# Fitting an antibody to an arginine-rich helical surface

An arginine on a helix, with a leucine and an isoleucine one turn away, is the landmark of our site. Its side chain offers both a hydrocarbon stem for packing and a charged tip for hydrogen bonding. It belongs to the target, a transposase DDE domain-containing protein from Bosea sp. PAMC 26642, possibly represented here by a single domain.

Target sequence: MDLRLLIFNYWIEAARDQLTRAALYSAPVVRADFLKMTQSFVRLALRAANAMGCADRKALCLRIMNWLRADLIRCNPIALAA

Starting antibody Fv: VH: QVQLQESGAEVMKPGASVKISCKATGYTFTDYIMEWMKQRPGGGLEYIGEIDPGSGNTYYNEKFKGKATFTADTSSNTAYMQLSSLTSEDSAVYYCARWDDLSNYWGQGTTLTVSS VL: DIELTQSPATLSVTPGDSVSLSCRASQSIEDDAHWYQQKSHEPPRLLIKYADILMSGIPSRFSGSGSGTDFTLSINSVETEDFGMYFCGQRDSRPYTFGGGTKLEIK

This is the structural model for those sequences.
Amino acid sequence: MDLRLLIFNYWIEAARDQLTRAALYSAPVVRADFLKMTQSFVRLALRAANAMGCADRKALCLRIMNWLRADLIRCNPIALAA
Amino acid sequence: QVQLQESGAEVMKPGASVKISCKATGYTFTDYIMEWMKQRPGGGLEYIGEIDPGSGNTYYNEKFKGKATFTADTSSNTAYMQLSSLTSEDSAVYYCARWDDLSNYWGQGTTLTVSS
Amino acid sequence: DIELTQSPATLSVTPGDSVSLSCRASQSIEDDAHWYQQKSHEPPRLLIKYADILMSGIPSRFSGSGSGTDFTLSINSVETEDFGMYFCGQRDSRPYTFGGGTKLEIK
Repeated sequence: MDLRLLIFNYWIEAARDQLTRAALYSAPVVRADFLKMTQSFVRLALRAANAMGCADRKALCLRIMNWLRADLIRCNPIALAA
Repeated sequence: QVQLQESGAEVMKPGASVKISCKATGYTFTDYIMEWMKQRPGGGLEYIGEIDPGSGNTYYNEKFKGKATFTADTSSNTAYMQLSSLTSEDSAVYYCARWDDLSNYWGQGTTLTVSS
Repeated sequence: DIELTQSPATLSVTPGDSVSLSCRASQSIEDDAHWYQQKSHEPPRLLIKYADILMSGIPSRFSGSGSGTDFTLSINSVETEDFGMYFCGQRDSRPYTFGGGTKLEIK
């Protein structure tokens, strides 16, 4: 198995685990911390996908990042105060 | 094809309010956050904030709280930014932009001139 | 707010030269740095996401590198169409911020 594919799969699974944990918390600040960590993991997967030249995995990572960003805006204390 | 079309240039007097529009076509409007940026004649870019048209949730850069107000009309696929209590410091080009996972889309810019 | 410092402010080159533009963050932004090109009377155009991910449709002579606080945009063999303003931006934390820009101009 390509080392870059192993790295991609590892970080995607790590991101999925963090999303599962984020679902256990209702407090916006706590959820935001898990979502930020999830973003970091997806960016590492994206880097592996880019190194592989795999357009489908790259697109998947970028779609997940966009979804996480939208979810984070709902958790942002400044956005909630506005 | 994705397109962001902003409203035309505005000349306003100090103290007035202005509402800049950004009509989105070529994609599902409620699926993507719309961002707003300010660019002064010196070239500096500033992030004003953003709106999620699907939820109506907003974020404002603290520097622009009380100055800018975002709304979105999902029936017309149009985002709006209202700038209040205009001063000469508000003279700039204003962009709407969609930060996208696969691409990057900016409106053409709306030039605002505030003169006494 | 995270400050981004770009250098140099102006870079005068002849087409065919290879150049590097610098962007330095006031604190670590990991790889959440992005590069934009802006020509006169046009909106910015995103070249690179996440420090080194080249956007679709951007010529391969553009590349990015860096992580943490130091980021570099490189242009291998500048073409006449490349002259204009270049900005870095960070999206690690809100409010998102931009550098002051580097003007790439013909010598």

All structures and binding outcomes here are computed rather than measured. Numbering runs sequentially along each chain, without an antibody numbering scheme. Binder residues carry the label VH or VL, while unlabelled residues, such as our landmark Arg69, are the target's. Each mutant is built from, and compared with, the best design so far.

## 1. VL I53M/R94I

For VL I53M/R94I, predicted binding to the target is lower. CDR-L2 gains a flexible methionine and CDR-L3 loses a positive charge. Neither this mutant nor the starting design can be placed reliably on the target, so contacts offer no explanation.

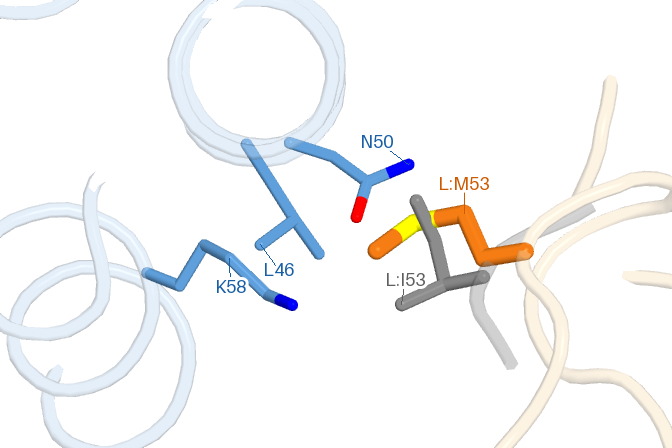
VL I53M, with the old side chain in gray, the new one in orange, and target Leu46, Asn50 and Lys58 in blue. Dashes in these pictures mark polar contacts in a single prediction; some don't hold up in repeat predictions, and the text doesn't count them.

## 2. VH E50Y, VL D31W

Introduce VH E50Y with VL D31W and what you get is a decline in computed binding. Two acids become bulky aromatics. Losing negative charge may be costly against so basic a target, although the binding geometry remains uncertain.

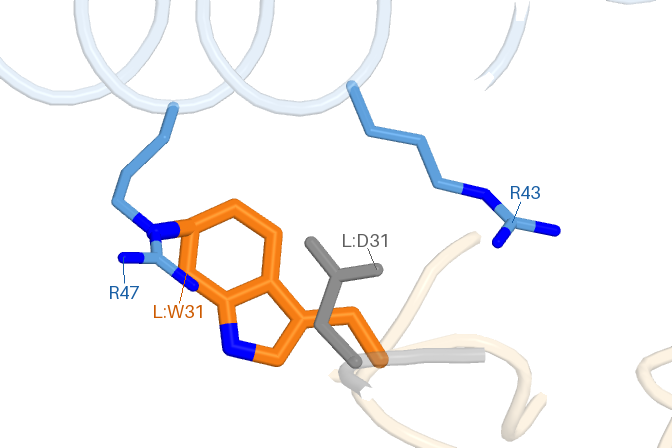
VL D31W with target Arg43 and Arg47.

## 3. VL I53L/S93D

The VL I53L/S93D mutant, modelled in complex with the target, is seemingly no different as a binder. It reshapes a hydrophobic side chain and adds an acid to CDR-L3, without yielding a trustworthy complex. We keep the starting design.

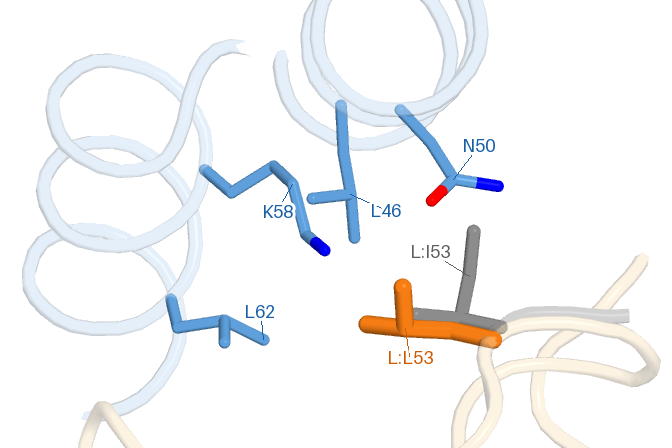
VL I53L with target Leu46, Asn50, Lys58 and Leu62.

## 4. VH E50I/D101S, VL S93A

VH E50I/D101S with VL S93A, compared with the best design so far, produces looser predicted binding. CDR-H2 and CDR-H3 each lose an acid, and CDR-L3 loses a hydroxyl. Charge is again a suspect, with no dependable structure to check.

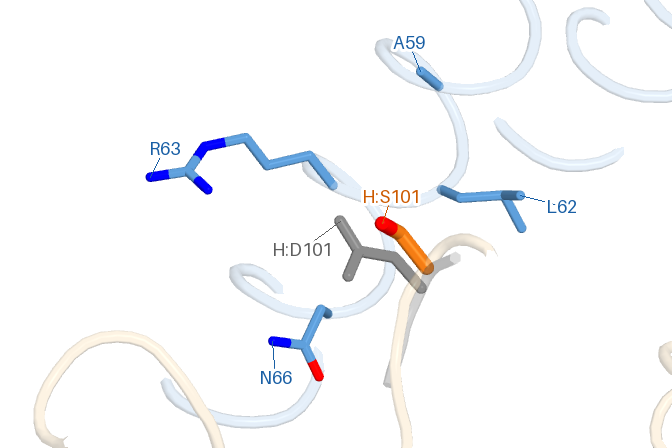
VH D101S with target Ala59, Leu62, Arg63 and Asn66.

## 5. VH D101Y, VL D52N

Applied to this binder, VH D101Y with VL D52N is predicted to be detrimental to binding. Both aspartates become neutral, one growing into a ring and the other keeping its size. How the antibody sits is still unresolved.

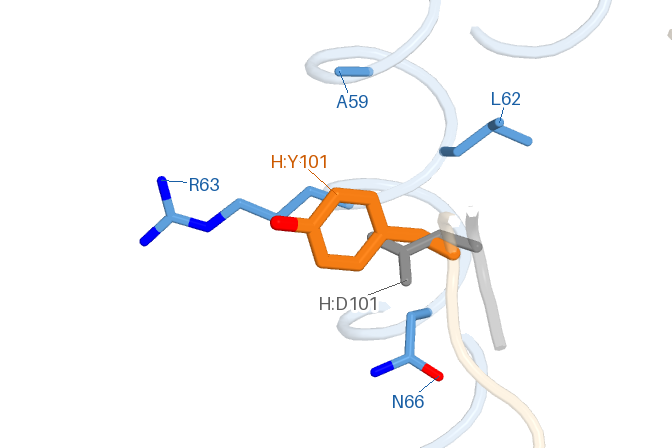
VH D101Y with target Ala59, Leu62, Arg63 and Asn66.

## 6. VH N57Q/Y59L, VL D52K

For VH N57Q/Y59L with VL D52K, computed binding is lower. CDR-H2 gets a longer amide and loses a ring, while a CDR-L2 charge turns positive. The target's arginines might repel that lysine, but no reliable model shows it. The starting design stands.

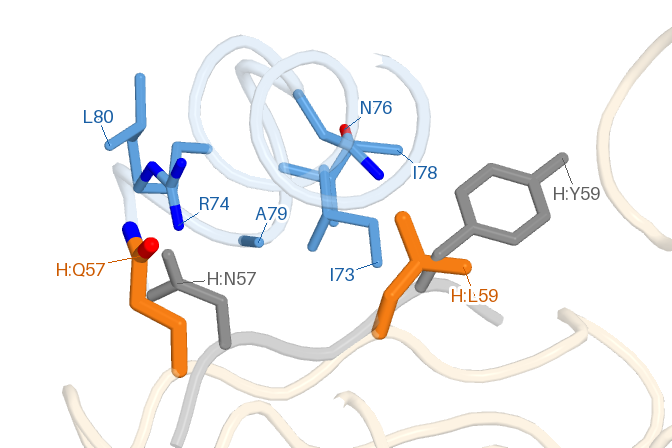
VH N57Q/Y59L with target Ile73, Arg74, Asn76 and Ala79.

## 7. VH T58A, VL I53M/S93D

Introduce VH T58A with VL I53M/S93D and predicted binding improves. A credible complex now emerges. VL Asp93 forms a salt bridge with Lys36, VL Met53 brushes Asn50, and VH Ala58 lightly touches Ile73, Ile78 and Ala79.

Both VL mutations appear earlier, in other combinations, without benefit. The gain could reflect their pairing, the alanine, or all three. We carry all three forward.

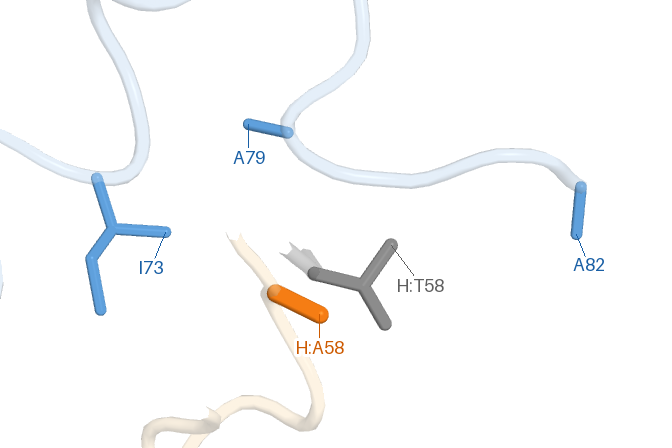
VH T58A with target Ile73, Ala79 and Ala82.

## 8. VH Y32F/D100E

Modelled with the target, VH Y32F/D100E seems to bind about as well as before. VH Tyr32 rests against Asn66, whereas phenylalanine, lacking the hydroxyl, only grazes it. Either acid at VH position 100 scarcely reaches Leu62. Neither mutation is kept.

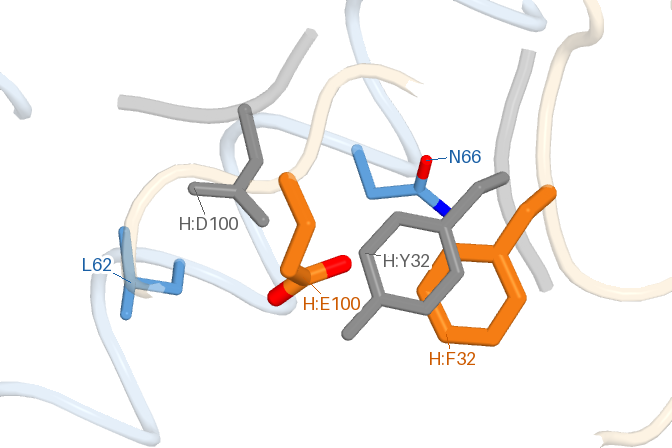
VH Y32F/D100E with target Leu62 and Asn66.

## 9. VH N57D, VL R91Y

VH N57D with VL R91Y produces tighter predicted binding than the best design so far. VL Arg91 holds a positive charge close to Arg69, and the tyrosine replacing it packs against that residue, plausibly relieving repulsion. VH Asp57 settles against Arg74, which the asparagine only skims.

Elsewhere, VL Asp31 gains packing with Arg47, and VL Arg94 hydrogen-bonds to the Arg69 backbone. Both mutations stay, though their contributions cannot be separated.

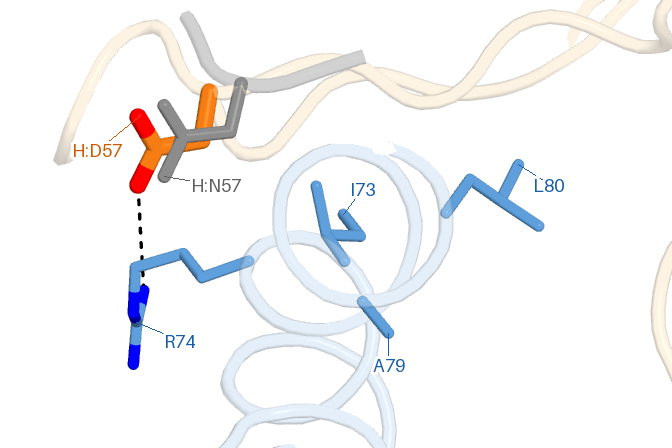
VH N57D with target Ile73, Arg74, Ala79 and Leu80.

## 10. VH D52Y/L102G, VL A51V

VH D52Y/L102G with VL A51V is predicted to benefit binding. VH Tyr52 lies against Ala70, where aspartate makes only glancing contact, and a ring plausibly suits that small nonpolar patch. VL position 51 still just reaches Arg47.

However, VH Gly102 gives up leucine's packing with Lys58 and Leu62, and VL Asp31 loses its packing with Arg47, so contacts explain the gain only partly. All three mutations go forward.

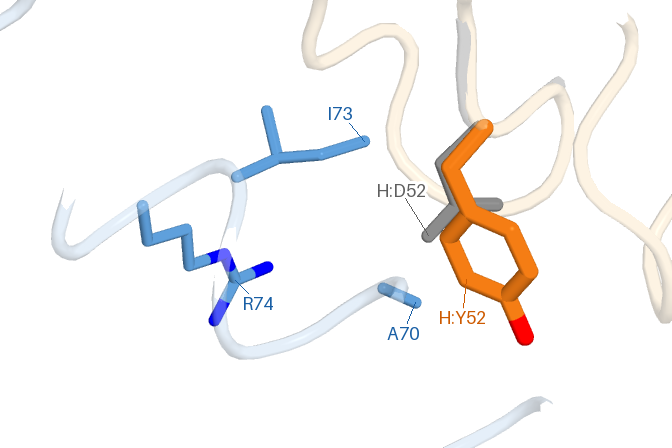
VH D52Y with target Ala70, Ile73 and Arg74.

## 11. VL M55E/D92N

For VL M55E/D92N, modelled binding is higher. VL Asp92 merely brushes Lys36, whereas asparagine makes a backbone hydrogen bond with it and also hydrogen-bonds to Arg43. VL position 55 has no lasting target contact before or after, although its new acid preserves the net charge.

VH Asp101 gains packing and a salt bridge with Arg63, and VL Asp31 packs against Arg43, while some VH packing with Met65, Ile73 and Asn76 disappears. We keep both mutations.

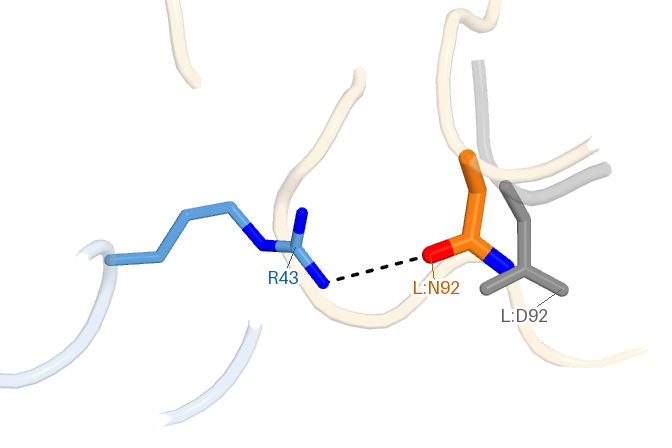
VL D92N with target Arg43.

## 12. VH I33F, VL R94Y

Introduce VH I33F with VL R94Y and you get a steep decline in predicted binding. Like isoleucine, VH Phe33 packs against Arg69, Ala70 and Ile73. VL Tyr94 loses the hydrogen bond to the Arg69 backbone and only grazes Ile73 and Asn76.

VH Tyr32, VH Glu50 and VH Asp101 lose packing while VH Tyr59 and VH Trp99 gain it, suggesting that the interface shifts unfavorably. The mutant is dropped.

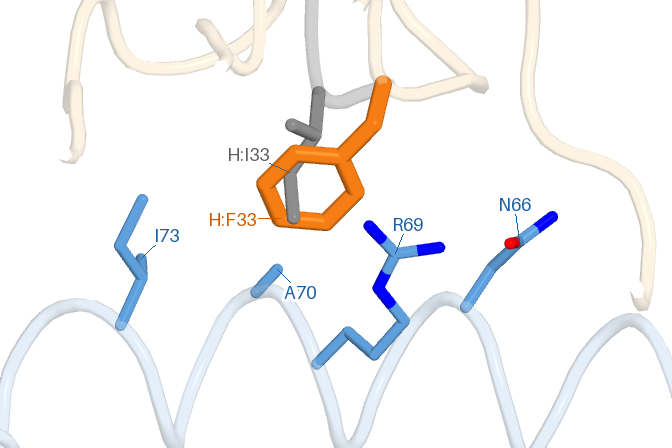
VH I33F with target Asn66, Arg69, Ala70 and Ile73.

## 13. VH I33W, VL V51W/R94F

The mutant combining VH I33W and VL V51W/R94F is, as modelled, a much weaker binder. VH Trp33 keeps Ala70 but loses isoleucine's packing with Arg69 and Ile73. VL Phe94 lacks the bond to the Arg69 backbone and hardly reaches Asn76.

VL Trp51 gains packing with Arg47, as does VH Tyr59 around Ile73, yet the added bulk may prevent a close overall fit. Nothing is carried forward.

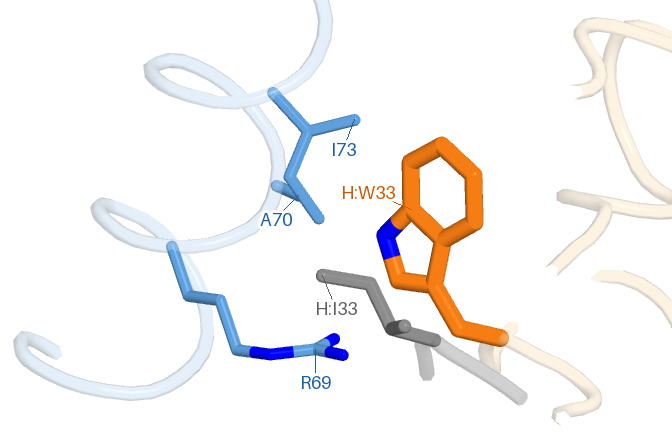
VH I33W with target Arg69, Ala70 and Ile73.

## 14. VH Y52D, VL R94Y

Against the best design so far, VH Y52D with VL R94Y produces looser computed binding. The restored VH Asp52 trades packing against Ala70 for a salt bridge with Arg74. VL Tyr94 leans on Pro77 instead of bonding to the Arg69 backbone, and VH Ile33 loses its packing with Arg69. The new salt bridge apparently cannot offset the losses, and we keep neither mutation.

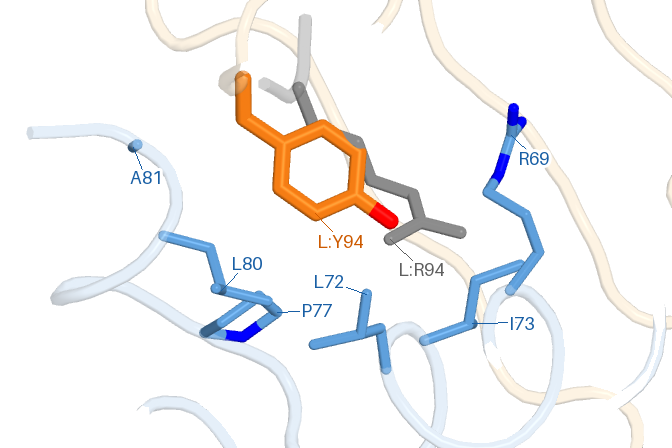
VL R94Y with target Arg69, Leu72, Ile73 and Pro77.

## 15. VH E50S/Y59G

Applied to this binder, VH E50S/Y59G is predicted to be severely detrimental to binding. VH Ser50 still meets Ile73 but loses glutamate's salt bridge with Arg69. VH Glu35 loses its bridge to that arginine too, although VL Asp32 gains one.

VH position 59 touches Ile73 and Asn76 only lightly either way. Disrupted charge pairing is a likely cause, but glycine may also loosen CDR-H2. Both mutations are discarded.

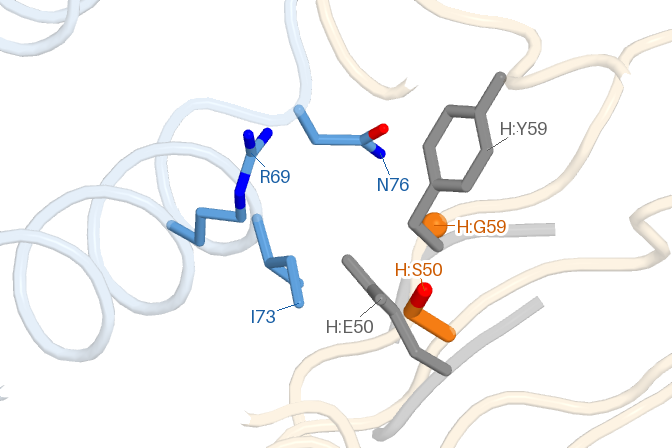
VH E50S/Y59G with target Arg69, Ile73 and Asn76.

## 16. VH Y52F, VL R94K/Y96F

For VH Y52F with VL R94K/Y96F, expected binding is lower. The rings keep their packing, VH Phe52 with Ala70 and VL Phe96 with Arg69. However, VL Phe96 lacks tyrosine's hydrogen bond to Arg69, and VL Lys94 loses the backbone bond, only brushing Ile73. These conservative changes seem to remove useful polar contacts, and none is kept.

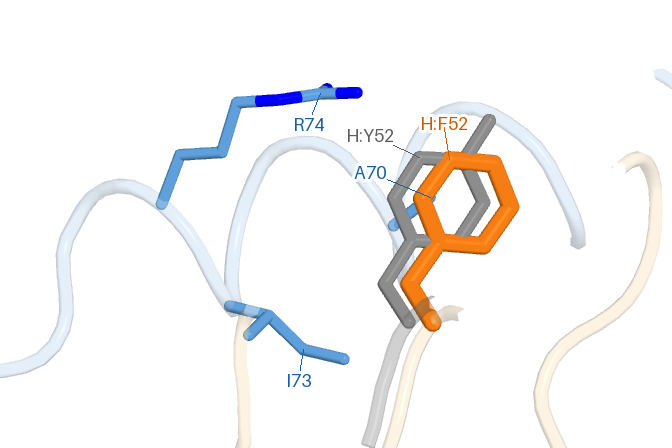
VH Y52F with target Ala70, Ile73 and Arg74.

## 17. VL E30L/D31G

Introduce VL E30L/D31G and computed binding declines. VL Glu30 hydrogen-bonds to Ser40 and pairs with Arg43, whereas leucine offers only a backbone hydrogen bond with Arg43. VL Gly31 forfeits aspartate's salt bridges with Arg43 and Arg47.

VL Tyr50 and VL Met53 also lose contacts with Arg47, so the CDR-L1 acids may help position that arginine. We retain both acids.

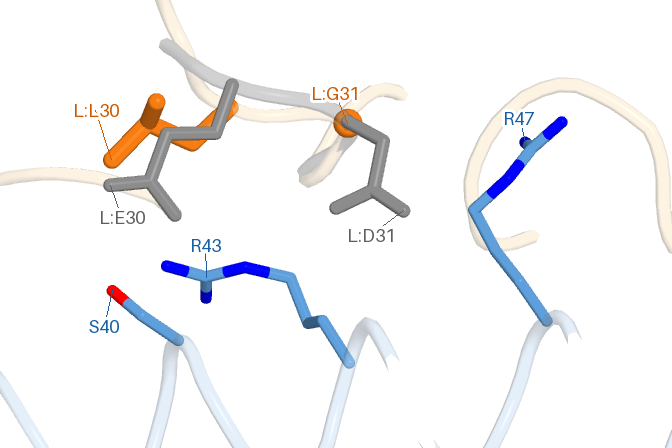
VL E30L/D31G with target Ser40, Arg43 and Arg47.

## What this target wants from a binder

The best design overall is mutant 11, carrying VH D52Y/N57D/T58A/L102G and VL A51V/I53M/M55E/R91Y/D92N/S93D. It is predicted to bind far better than the starting design, with moderate confidence in the modelled interface.

Final design: VH: QVQLQESGAEVMKPGASVKISCKATGYTFTDYIMEWMKQRPGGGLEYIGEIYPGSGDAYYNEKFKGKATFTADTSSNTAYMQLSSLTSEDSAVYYCARWDDGSNYWGQGTTLTVSS VL: DIELTQSPATLSVTPGDSVSLSCRASQSIEDDAHWYQQKSHEPPRLLIKYVDMLESGIPSRFSGSGSGTDFTLSINSVETEDFGMYFCGQYNDRPYTFGGGTKLEIK

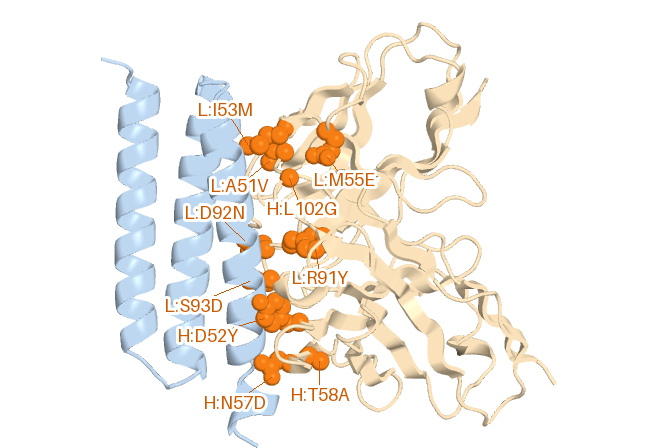
The whole final complex, with the target in pale blue, the binder in pale orange, and side chains that differ from the start as orange spheres.

The predictions favor acids facing the target's positive charges. VH Glu35 and VH Glu50 pair with Arg69, VH Asp57 with Arg74, and VH Asp101 with Arg63. Acids at VL positions 30, 31, 32 and 52 share Arg43 and Arg47, while VL Asp93 meets Lys36.

Around Arg69, they favor compact hydrophobic packing from VH Ile33, rings from VL Tyr91 and VL Tyr96, and hydrogen bonds from VL Tyr96 and VL Arg94. Farther out, VH Tyr52 covers Ala70, VL Tyr50 and VL Met53 cover Leu46, and neutral VL Asn92 hydrogen-bonds with Lys36 and Arg43.

The predictions argue against stripping the paired acids, putting large aromatics at VH position 33, or keeping arginine at VL position 91. Charge alone is an incomplete guide, since every mutant replacing VL Arg94 fares worse despite that residue's closeness to Arg69. Because the mutations always come in groups, each preference remains an inference.